# Fitting an antibody to a GspE-related target

The target is a type II secretion system protein GspE N-terminal domain-containing protein from Desulfobacterales; the sequence may be just one domain. The site combines a helical face with a stretch near the C-terminus. Every structure and outcome here is predicted rather than measured.

Target: MGNEYLTYRFGFMAVQKGFVTPEQVSNALEVQFDENVGAKKHRLIGEILVDMGFMDTSQVNKVLESMSEKPLPLLFDMRV

Starting antibody Fv: VH: EVQLVQSGPEVKKPGASIKVSCRASGYKFRYSIITWVRQAPGQGLEWMGWIIPADGITNSAQKFQGRVTMTTDTSTSTAYMEVRSLRSDDTAVYYCARGNLFLPPSTFFDYWGQGTLVTVSS VL: DIVMTQSPLSLPVTLGQPASISCRSSRGLLYSDGNTGLNWFQQRPGQSPRRLIHNVSSRDSGVPDRFSGSGSRTDFTLKISRVEAEDVGVYYCMQLLELPVTFGQGTKVEIK

The predicted pose of the binder on its target:
């Protein structure tokens, strides 16, 4: 689960806040996956979304602030 | 356009296993959720479980734990569901359906496969 | 597990008349984000299920406006304002608040 869980929560929250679309998140995650496989870069999903022009840093910070509050009702979060 | 195309019907004997495939197209398979639902003849819908292709995380109904294995092949955008130790009451149409990992769960199951009839007869 | 109970289980309807299907959950279906995990599906004879309504009342693309969903908490209703021949089939409610995902028993709509 590890970092994938936090990455999925970030994507979910960003879509729910209306900052990005699910497709934009999926495209950014494919970039992140390709970079991690190459072992050359390890950018966080928020950085990639900003670099792709889908979010700005203010929006990233708003999502990060929301993630520290309470768990979202995601189906793979079994603590519900 | 989004499509989920399943493998053809099969007839099995009790004790055998069955592996049903579900090939997705028209969307980003890796960051989705693939759900398996079955329907016995003349009966309602029964959720079996789901898998997230990106990391292989699964969740299955308690009834099927120990007998069901769900896997994916992201290179072919195909999900698989295997039921072992088949019994006659496993006769059903097996469906795959999708969800999006980044949308609220209330929006899931918007596209379904055509169904795969599995008949288990002694 | 959340139990979903539909009524009636069989609904013979005259063409052009309204139809109403009730669904009751054993627990409230409200998420913390304000969404309600209640969806409606139609299964025509010999076909896969098709989602009609999600999030209680949100009509899916391509679903005729004669279909409407309403309700809150544990009591939900699917209405067909004027039944047409193509509406024959079995209708299911489904909760997606918590695992396992559970469906109502189904309501068979047929033309009398």
């Amino acid at each position: 689960m590890g970092n994938e869980y936090l990455t999925y929560r970030f994507g979910f929250m960003a879509v729910q806040k209306g900052f990005v679309t699910p497709e934009q998140v999926s495209n950014a995650l494919e970039v992140q996956f390709d970079e991690n496989v190459g072992a050359k870069k390890h950018r966080l999903i928020g950085e990639i979304l900003v670099d792709m022009g889908f979010m700005d840093t203010s929006q990233v910070n708003k999502v990060l602030e929301s993630m520290s509050e309470k768990p979202l009702p995601l189906l793979f979060d079994m603590r519900v | 356009e989004v499509q989920l195309v399943q493998s053809g019907p099969e007839v099995k004997k009790p004790g055998a296993s069955i592996k049903v495939s579900c090939r997705a197209s028209g969307y980003k398979f890796r960051y989705s959720i693939i759900t398996w639902v079955r329907q016995a003849p003349g009966q309602g819908l029964e959720w079996m479980g789901w898998i997230i292709p990106a990391d292989g995380i699964t969740n299955s109904a308690q009834k099927f734990q120990g007998r069901v294995t769900m896997t994916t092949d992201t290179s072919t955008s195909t999900a698989y569901m295997e039921v072992r130790s088949l019994r006659s009451d496993d006769t059903a149409v097996y469906y795959c359906a999708r969800g999006n990992l980044f949308l609220p769960p209330s929006t899931f199951f918007d596209y379904w496969g055509q169904g795969t009839l599995v008949t288990v007869s002694s | 597990d959340i139990v979903m109970t539909q009524s009636p289980l069989s609904l013979p309807v005259t063409l052009g008349q309204p139809a109403s299907i009730s669904c009751r959950s054993s627990r409230g279906l409200l998420y913390s984000d304000g969404n309600t995990g209640l969806n409606w599906f139609q299964q025509r004879p010999g076909q896969s299920p098709r989602r009609l309504i999600h999030n209680v009342s949100s009509r899916d693309s391509g679903v005729p406006d004669r279909f409407s969903g309403s309700g809150s908490r544990t009591d939900f209703t699917l209405k067909i304002s004027r039944v047409e021949a193509e509406d024959v089939g079995v209708y299911y409610c489904m909760q997606l608040l918590e695992l396992p995902v559970t469906f109502g028993q189904g309501t068979k709509v047929e033309i009398k």

Numbering runs sequentially along each chain. H: and L: mark the antibody's heavy and light chains, and unprefixed residues belong to the target. Initially, CDR-H1 lies along Ser26 to Phe33, H:Phe102 packs among Tyr8, Gly11, Phe12, Val25 and Leu29, and several heavy-chain residues meet Leu75. Each design is built from, and compared with, the best design so far.

## CDR-H1 at the helical face

Design 1. What does H:p.Arg30Met do?

Result: The modelled interface deteriorates, so the starting design stays. H:Arg30 packs on Phe33, whereas the methionine variant has no reliable placement. Methionine is long and flexible but uncharged, suggesting that arginine's positive tip matters near the acidic Glu30.

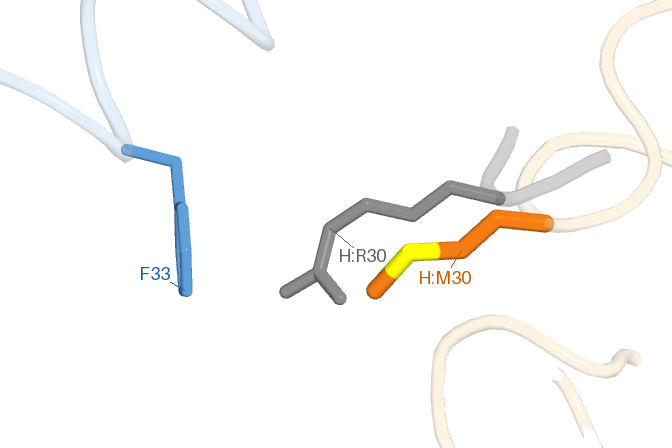
H:p.Arg30Met beside Phe33, with the old side chain gray, the new one orange and target residues blue. Throughout, dashed lines are the polar contacts of just the one model drawn; a bond that most other predictions lack is treated as absent in the text.

Design 2. How does H:p.Arg30Leu + L:p.Tyr31Leu fare?

Result: The pair is expected to hurt and is dropped. No dependable binding mode emerges. Another hydrophobic replacement for the arginine on Phe33 fits the previous lesson, although L:Tyr31, which has no steady contact, could also matter.

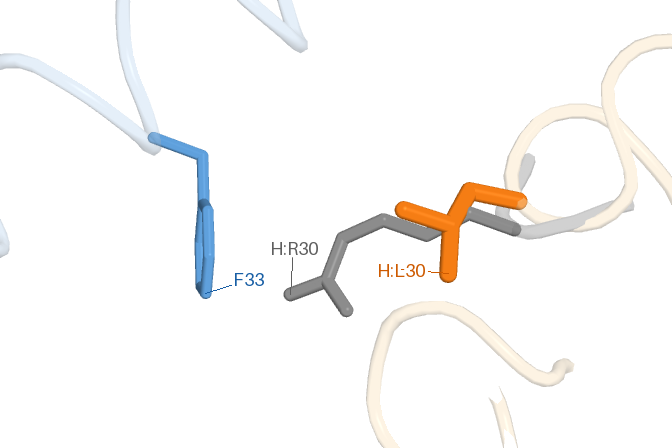
H:p.Arg30Leu near Phe33, overlaid on the earlier design's pose.

## CDR-H3 and neighbouring loops

Design 3. What follows from H:p.Asn100Lys + H:p.Leu101Tyr?

Result: The modelled interaction gets weaker, and neither mutation is kept. H:Asn100 grazes Pro22, and H:Leu101 packs on Tyr8 and Phe76. Larger side chains may crowd these surfaces, but the variant's placement is too uncertain to tell.

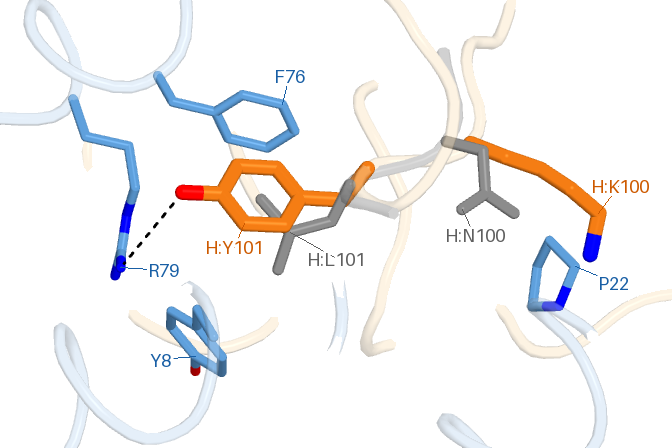
H:p.Asn100Lys + H:p.Leu101Tyr with Tyr8, Pro22, Phe76 and Arg79.

Design 4. What is the effect of H:p.Trp50Tyr + L:p.Ser32Thr?

Result: This is expected to hurt and is set aside. H:Trp50 in CDR-H2 rests on Leu75, while L:Ser32 only brushes Pro73. Tyrosine's smaller ring might cover the leucine less well, though no trustworthy complex is available to check.

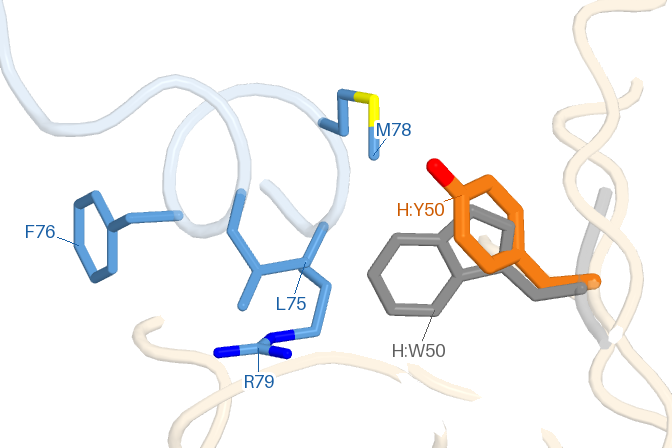
H:p.Trp50Tyr with Leu75, Phe76, Met78 and Arg79.

Design 5. What about H:p.Trp50Tyr + H:p.Asn100Val + H:p.Leu103Tyr + L:p.Ser32Arg?

Result: The modelled interface deteriorates, leaving the starting design in place. The tryptophan on Leu75 is again removed, and a bulky ring replaces H:Leu103 on Pro22. With no settled pose, no single mutation can be blamed.

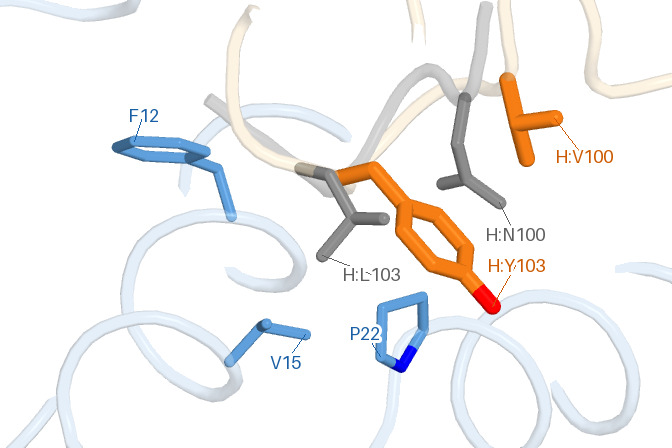
H:p.Asn100Val + H:p.Leu103Tyr with Phe12, Val15 and Pro22.

Design 6. What comes of H:p.Tyr31Phe + H:p.Pro104Tyr + L:p.Tyr31Phe + L:p.Val101Ile?

Result: The modelled interface improves, making this the best design so far. H:Phe31 gives up tyrosine's hydrogen bond to the Leu29 backbone and its Ser26 contact, but keeps Tyr8 and Leu29 and reaches Glu30 and Phe33. H:Tyr104 packs on Phe12, which proline hardly reached. Neither light-chain position makes steady contact, and the Glu30 salt bridge passes from H:Lys28 to H:Arg30. Better aromatic packing is a plausible explanation, but the mutations are not tested separately.

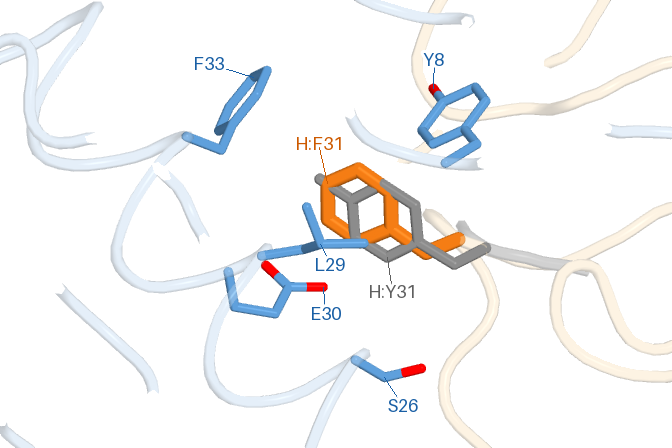
H:p.Tyr31Phe with Tyr8, Ser26, Leu29, Glu30 and Phe33.

Design 7. How does H:p.Gly99Ser + H:p.Leu103Ala compare?

Result: The modelled interaction gets stronger, and both mutations carry forward. H:Leu103 packed on Pro22; the alanine instead hydrogen-bonds through its backbone to Arg79. The antibody shifts: H:Ile33 and H:Ile52 leave Leu75 and Tyr8, respectively, for Arg79, and H:Asn100 settles on Pro22. The smaller side chain may permit this seating, though H:Ser99, without steady contact itself, could help shape the loop.

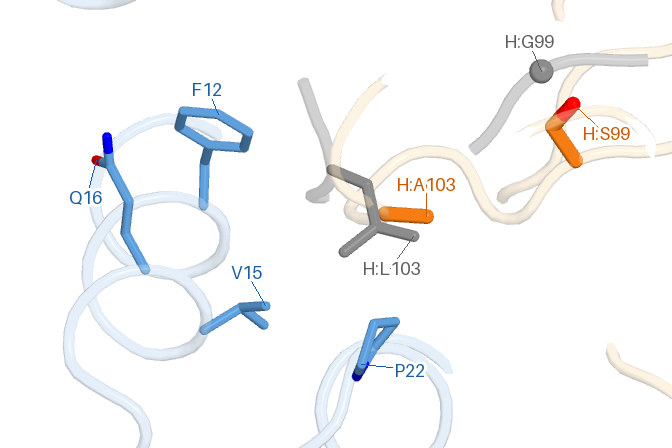
H:p.Gly99Ser + H:p.Leu103Ala with Phe12, Val15, Gln16 and Pro22.

Design 8. What happens with H:p.Asn59Ala + H:p.Phe102Tyr + H:p.Ala103Val + H:p.Pro105Gly?

Result: The modelled interface deteriorates sharply, and design 7 stays. No credible pose remains. H:Phe102 occupies a hydrophobic patch where a hydroxyl may be unwelcome, and glycine could loosen the loop where H:Pro105 meets Leu75. The residue bonded to Arg79 and the one grazing Met78 also change, so the cause is unresolved.

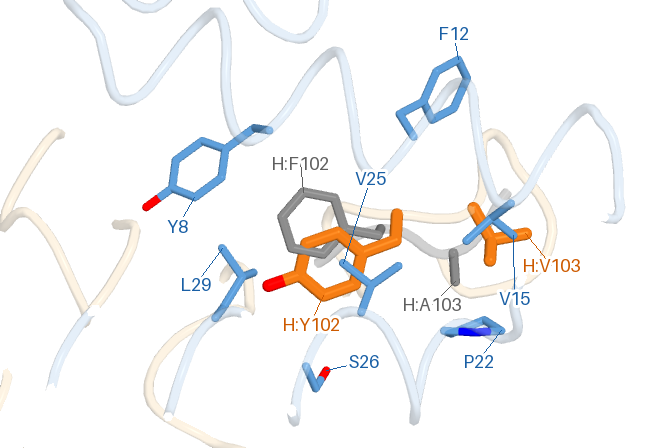
H:p.Phe102Tyr + H:p.Ala103Val with Tyr8, Phe12, Val15, Pro22, Val25 and Leu29.

## The helical face and the C-terminal stretch

Design 9. What does H:p.Arg30Ser + H:p.Phe31Leu + H:p.Ile52Thr + L:p.Leu97Pro do?

Result: The set is expected to hurt greatly and is discarded. The variant cannot be placed reliably. It removes the charge paired with Glu30, the ring on Tyr8 and Leu29, and the isoleucine on Arg79, any of which could matter. Proline might also distort CDR-L3, where L:Leu97 skims Leu75.

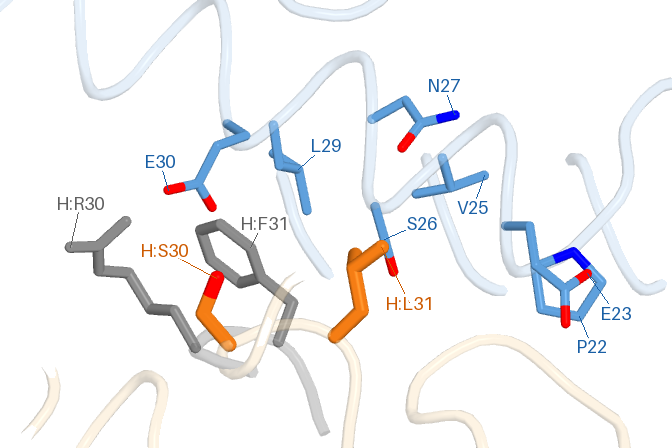
H:p.Arg30Ser + H:p.Phe31Leu, overlaid on the earlier pose, with Pro22, Ser26, Asn27, Leu29 and Glu30.

Design 10. How does H:p.Lys28His + H:p.Asn100Trp fare?

Result: The modelled interaction gets weaker, so design 7 remains. H:His28 keeps Asn27 and Glu30 but loses Ser26. H:Trp100 spreads over Pro22, Glu23 and Ser26, without the hydrogen bond asparagine makes to Ser26. Although H:Phe31 gains a backbone bond to that serine, extra bulk apparently does not compensate for the lost contacts.

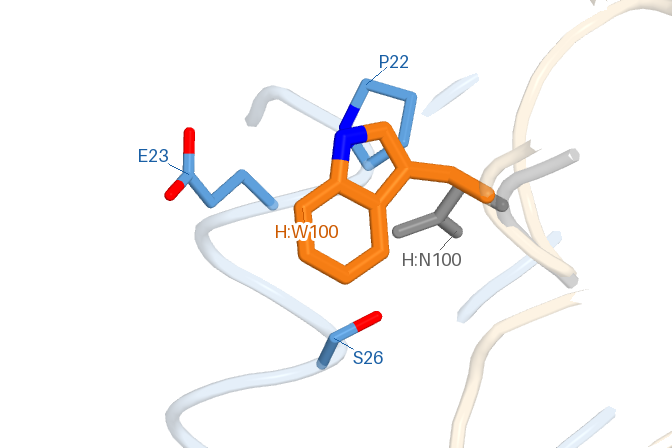
H:p.Asn100Trp with Pro22, Glu23 and Ser26.

Design 11. What is the effect of H:p.Ala103Val alone?

Result: It is expected to hurt, and alanine stays. Valine packs on Pro22, as leucine did, and the backbone bond to Arg79 disappears. The antibody shifts, taking H:Ile33 and H:Ile52 off Arg79 and bringing H:Asp55 near the like-charged Glu4. This isolated change suggests that a small side chain here allows the seating against Arg79.

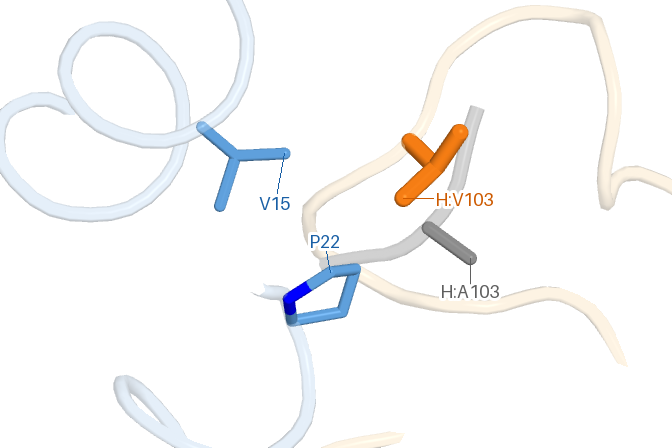
H:p.Ala103Val with Val15 and Pro22.

Design 12. What is the effect of H:p.Asp55Asn alone?

Result: It is expected to help, giving a new best design so far. In this pose, the CDR-H2 aspartate only grazes Arg79, whereas asparagine hydrogen-bonds to its backbone. An amide can donate a hydrogen bond, which a carboxylate cannot, and losing the charge may also ease repulsion from Glu4.

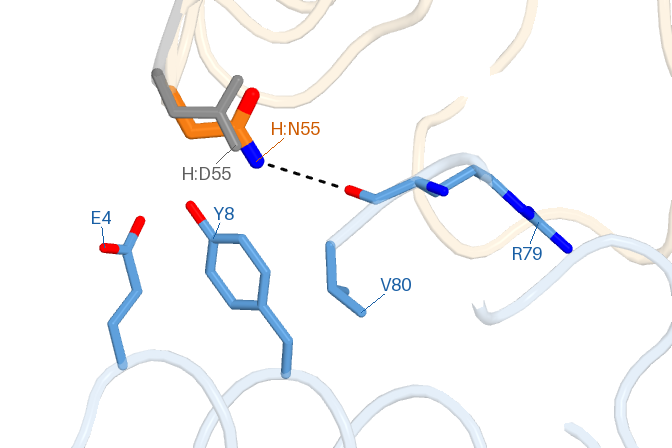
H:p.Asp55Asn with Glu4, Tyr8, Arg79 and Val80.

## Heavy and light loops around the site

Design 13. What follows from H:p.Asn100His + H:p.Phe108Ile + L:p.Ser32Asp + L:p.Leu97Phe?

Result: The modelled interaction gets much weaker, and design 12 stays. H:Asn100 bonds to Ser26 and H:Phe108 packs on Arg79, while the light-chain positions make little or no contact. Losing the amide or the ring could be costly, but the variant's pose is too doubtful to say.

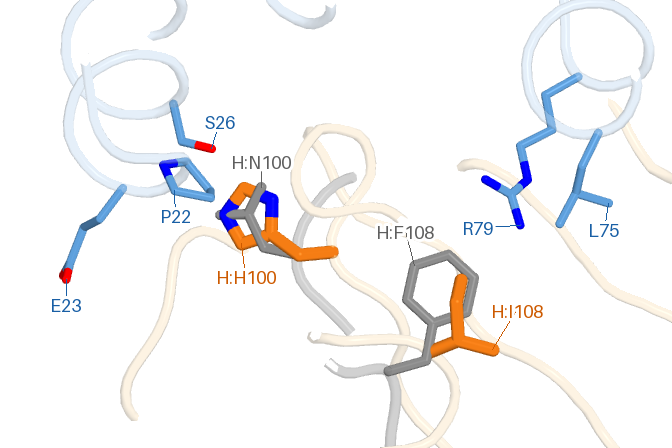
H:p.Asn100His + H:p.Phe108Ile with Pro22, Glu23, Ser26, Leu75 and Arg79.

Design 14. What about H:p.Ala54Asn + H:p.Asn59Asp + H:p.Phe102Arg + L:p.Leu99Phe?

Result: The modelled interface deteriorates severely, and nothing is kept. No convincing complex forms. A charge in H:Phe102's hydrophobic patch is a likely liability. However, the mutations also alter H:Asn59, bonded to the Met78 backbone, L:Leu99, packed on Leu75 and Met78, and H:Ala54, at the edge of Glu4 and Tyr8.

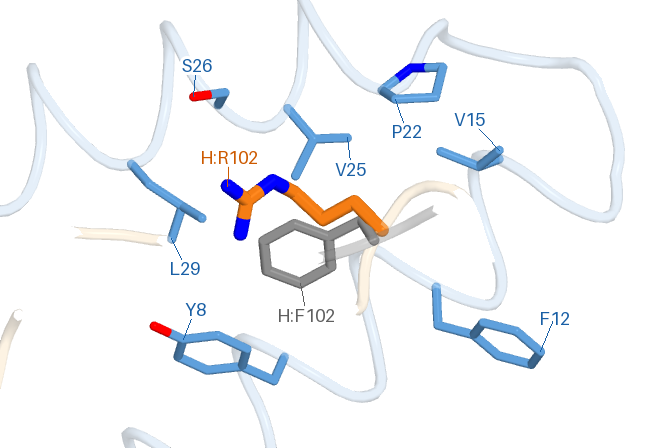
H:p.Phe102Arg with Tyr8, Phe12, Val15, Pro22, Val25 and Leu29.

Design 15. What comes of H:p.Asn59Ser + H:p.Pro105Phe + L:p.Ser32Thr + L:p.Leu96Arg?

Result: The combination is expected to hurt badly and is dropped. H:Ser59 loses the Met78 backbone bond and only brushes Val80. H:Phe105 abandons proline's packing on Leu74 and Leu75, scarcely reaching Gln16. L:Arg96 grazes Met78, and L:Thr32 makes no steady contact. The pose shifts, pulling H:Ile33, H:Ile52 and H:Asn55 off Arg79, which probably contributes to the loss.

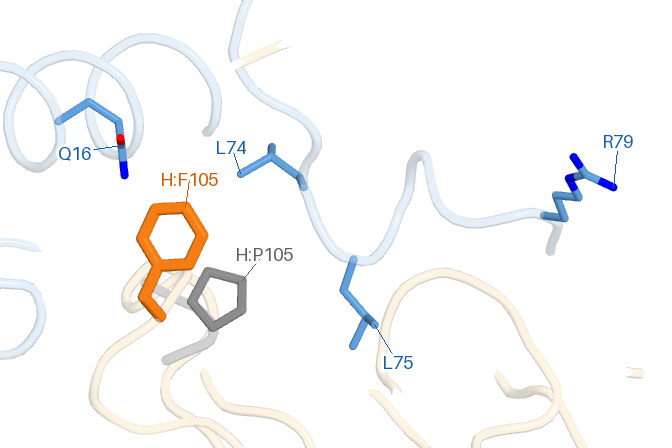
H:p.Pro105Phe with Gln16, Leu74, Leu75 and Arg79.

## The whole interface

The overall best is design 12, carrying H:p.Tyr31Phe + H:p.Asp55Asn + H:p.Gly99Ser + H:p.Leu103Ala + H:p.Pro104Tyr + L:p.Tyr31Phe + L:p.Val101Ile. Its modelled interface improves greatly on the start, though confidence in it is moderate.

Final sequence: VH: EVQLVQSGPEVKKPGASIKVSCRASGYKFRFSIITWVRQAPGQGLEWMGWIIPANGITNSAQKFQGRVTMTTDTSTSTAYMEVRSLRSDDTAVYYCARSNLFAYPSTFFDYWGQGTLVTVSS VL: DIVMTQSPLSLPVTLGQPASISCRSSRGLLFSDGNTGLNWFQQRPGQSPRRLIHNVSSRDSGVPDRFSGSGSRTDFTLKISRVEAEDVGVYYCMQLLELPITFGQGTKVEIK

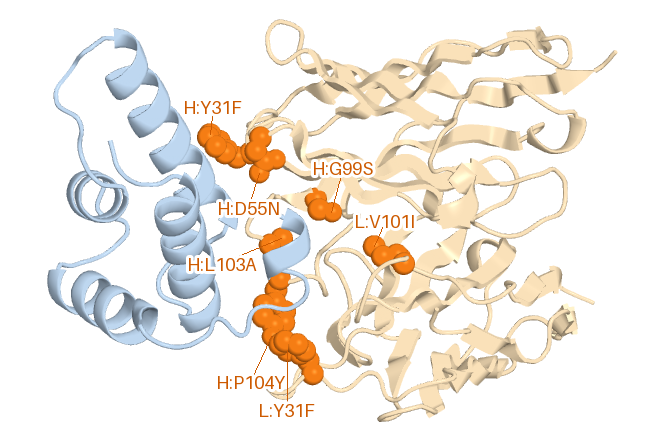
The final complex, target pale blue and binder pale orange, with side chains that differ from the start as orange spheres.

On the helical face, the predictions favor hydrophobic rings: H:Phe102 among Tyr8, Gly11, Phe12, Pro22, Val25 and Leu29, and H:Phe31 on Tyr8 and Leu29. Polar partners flank them, with H:Arg30 pairing with Glu30 while covering Phe33, and H:Asn100 bonding to Ser26.

Near the C-terminus, they favor packing on Arg79 by H:Ile33, H:Ile52, H:Leu101 and H:Phe108, with neutral amides at H:55 and H:59 bonding to the target's backbone. A small residue at H:103 appears to permit this arrangement. H:Pro105, L:Phe31 and L:Leu99 supply nonpolar cover for Pro73 to Leu75.

The clearest things to avoid are an uncharged replacement for H:Arg30, extra bulk at H:103 and an acid at H:55. The predictions also disfavor polar groups at H:102 and replacing H:Asn100 or H:Pro105, though that evidence comes only from combined mutations.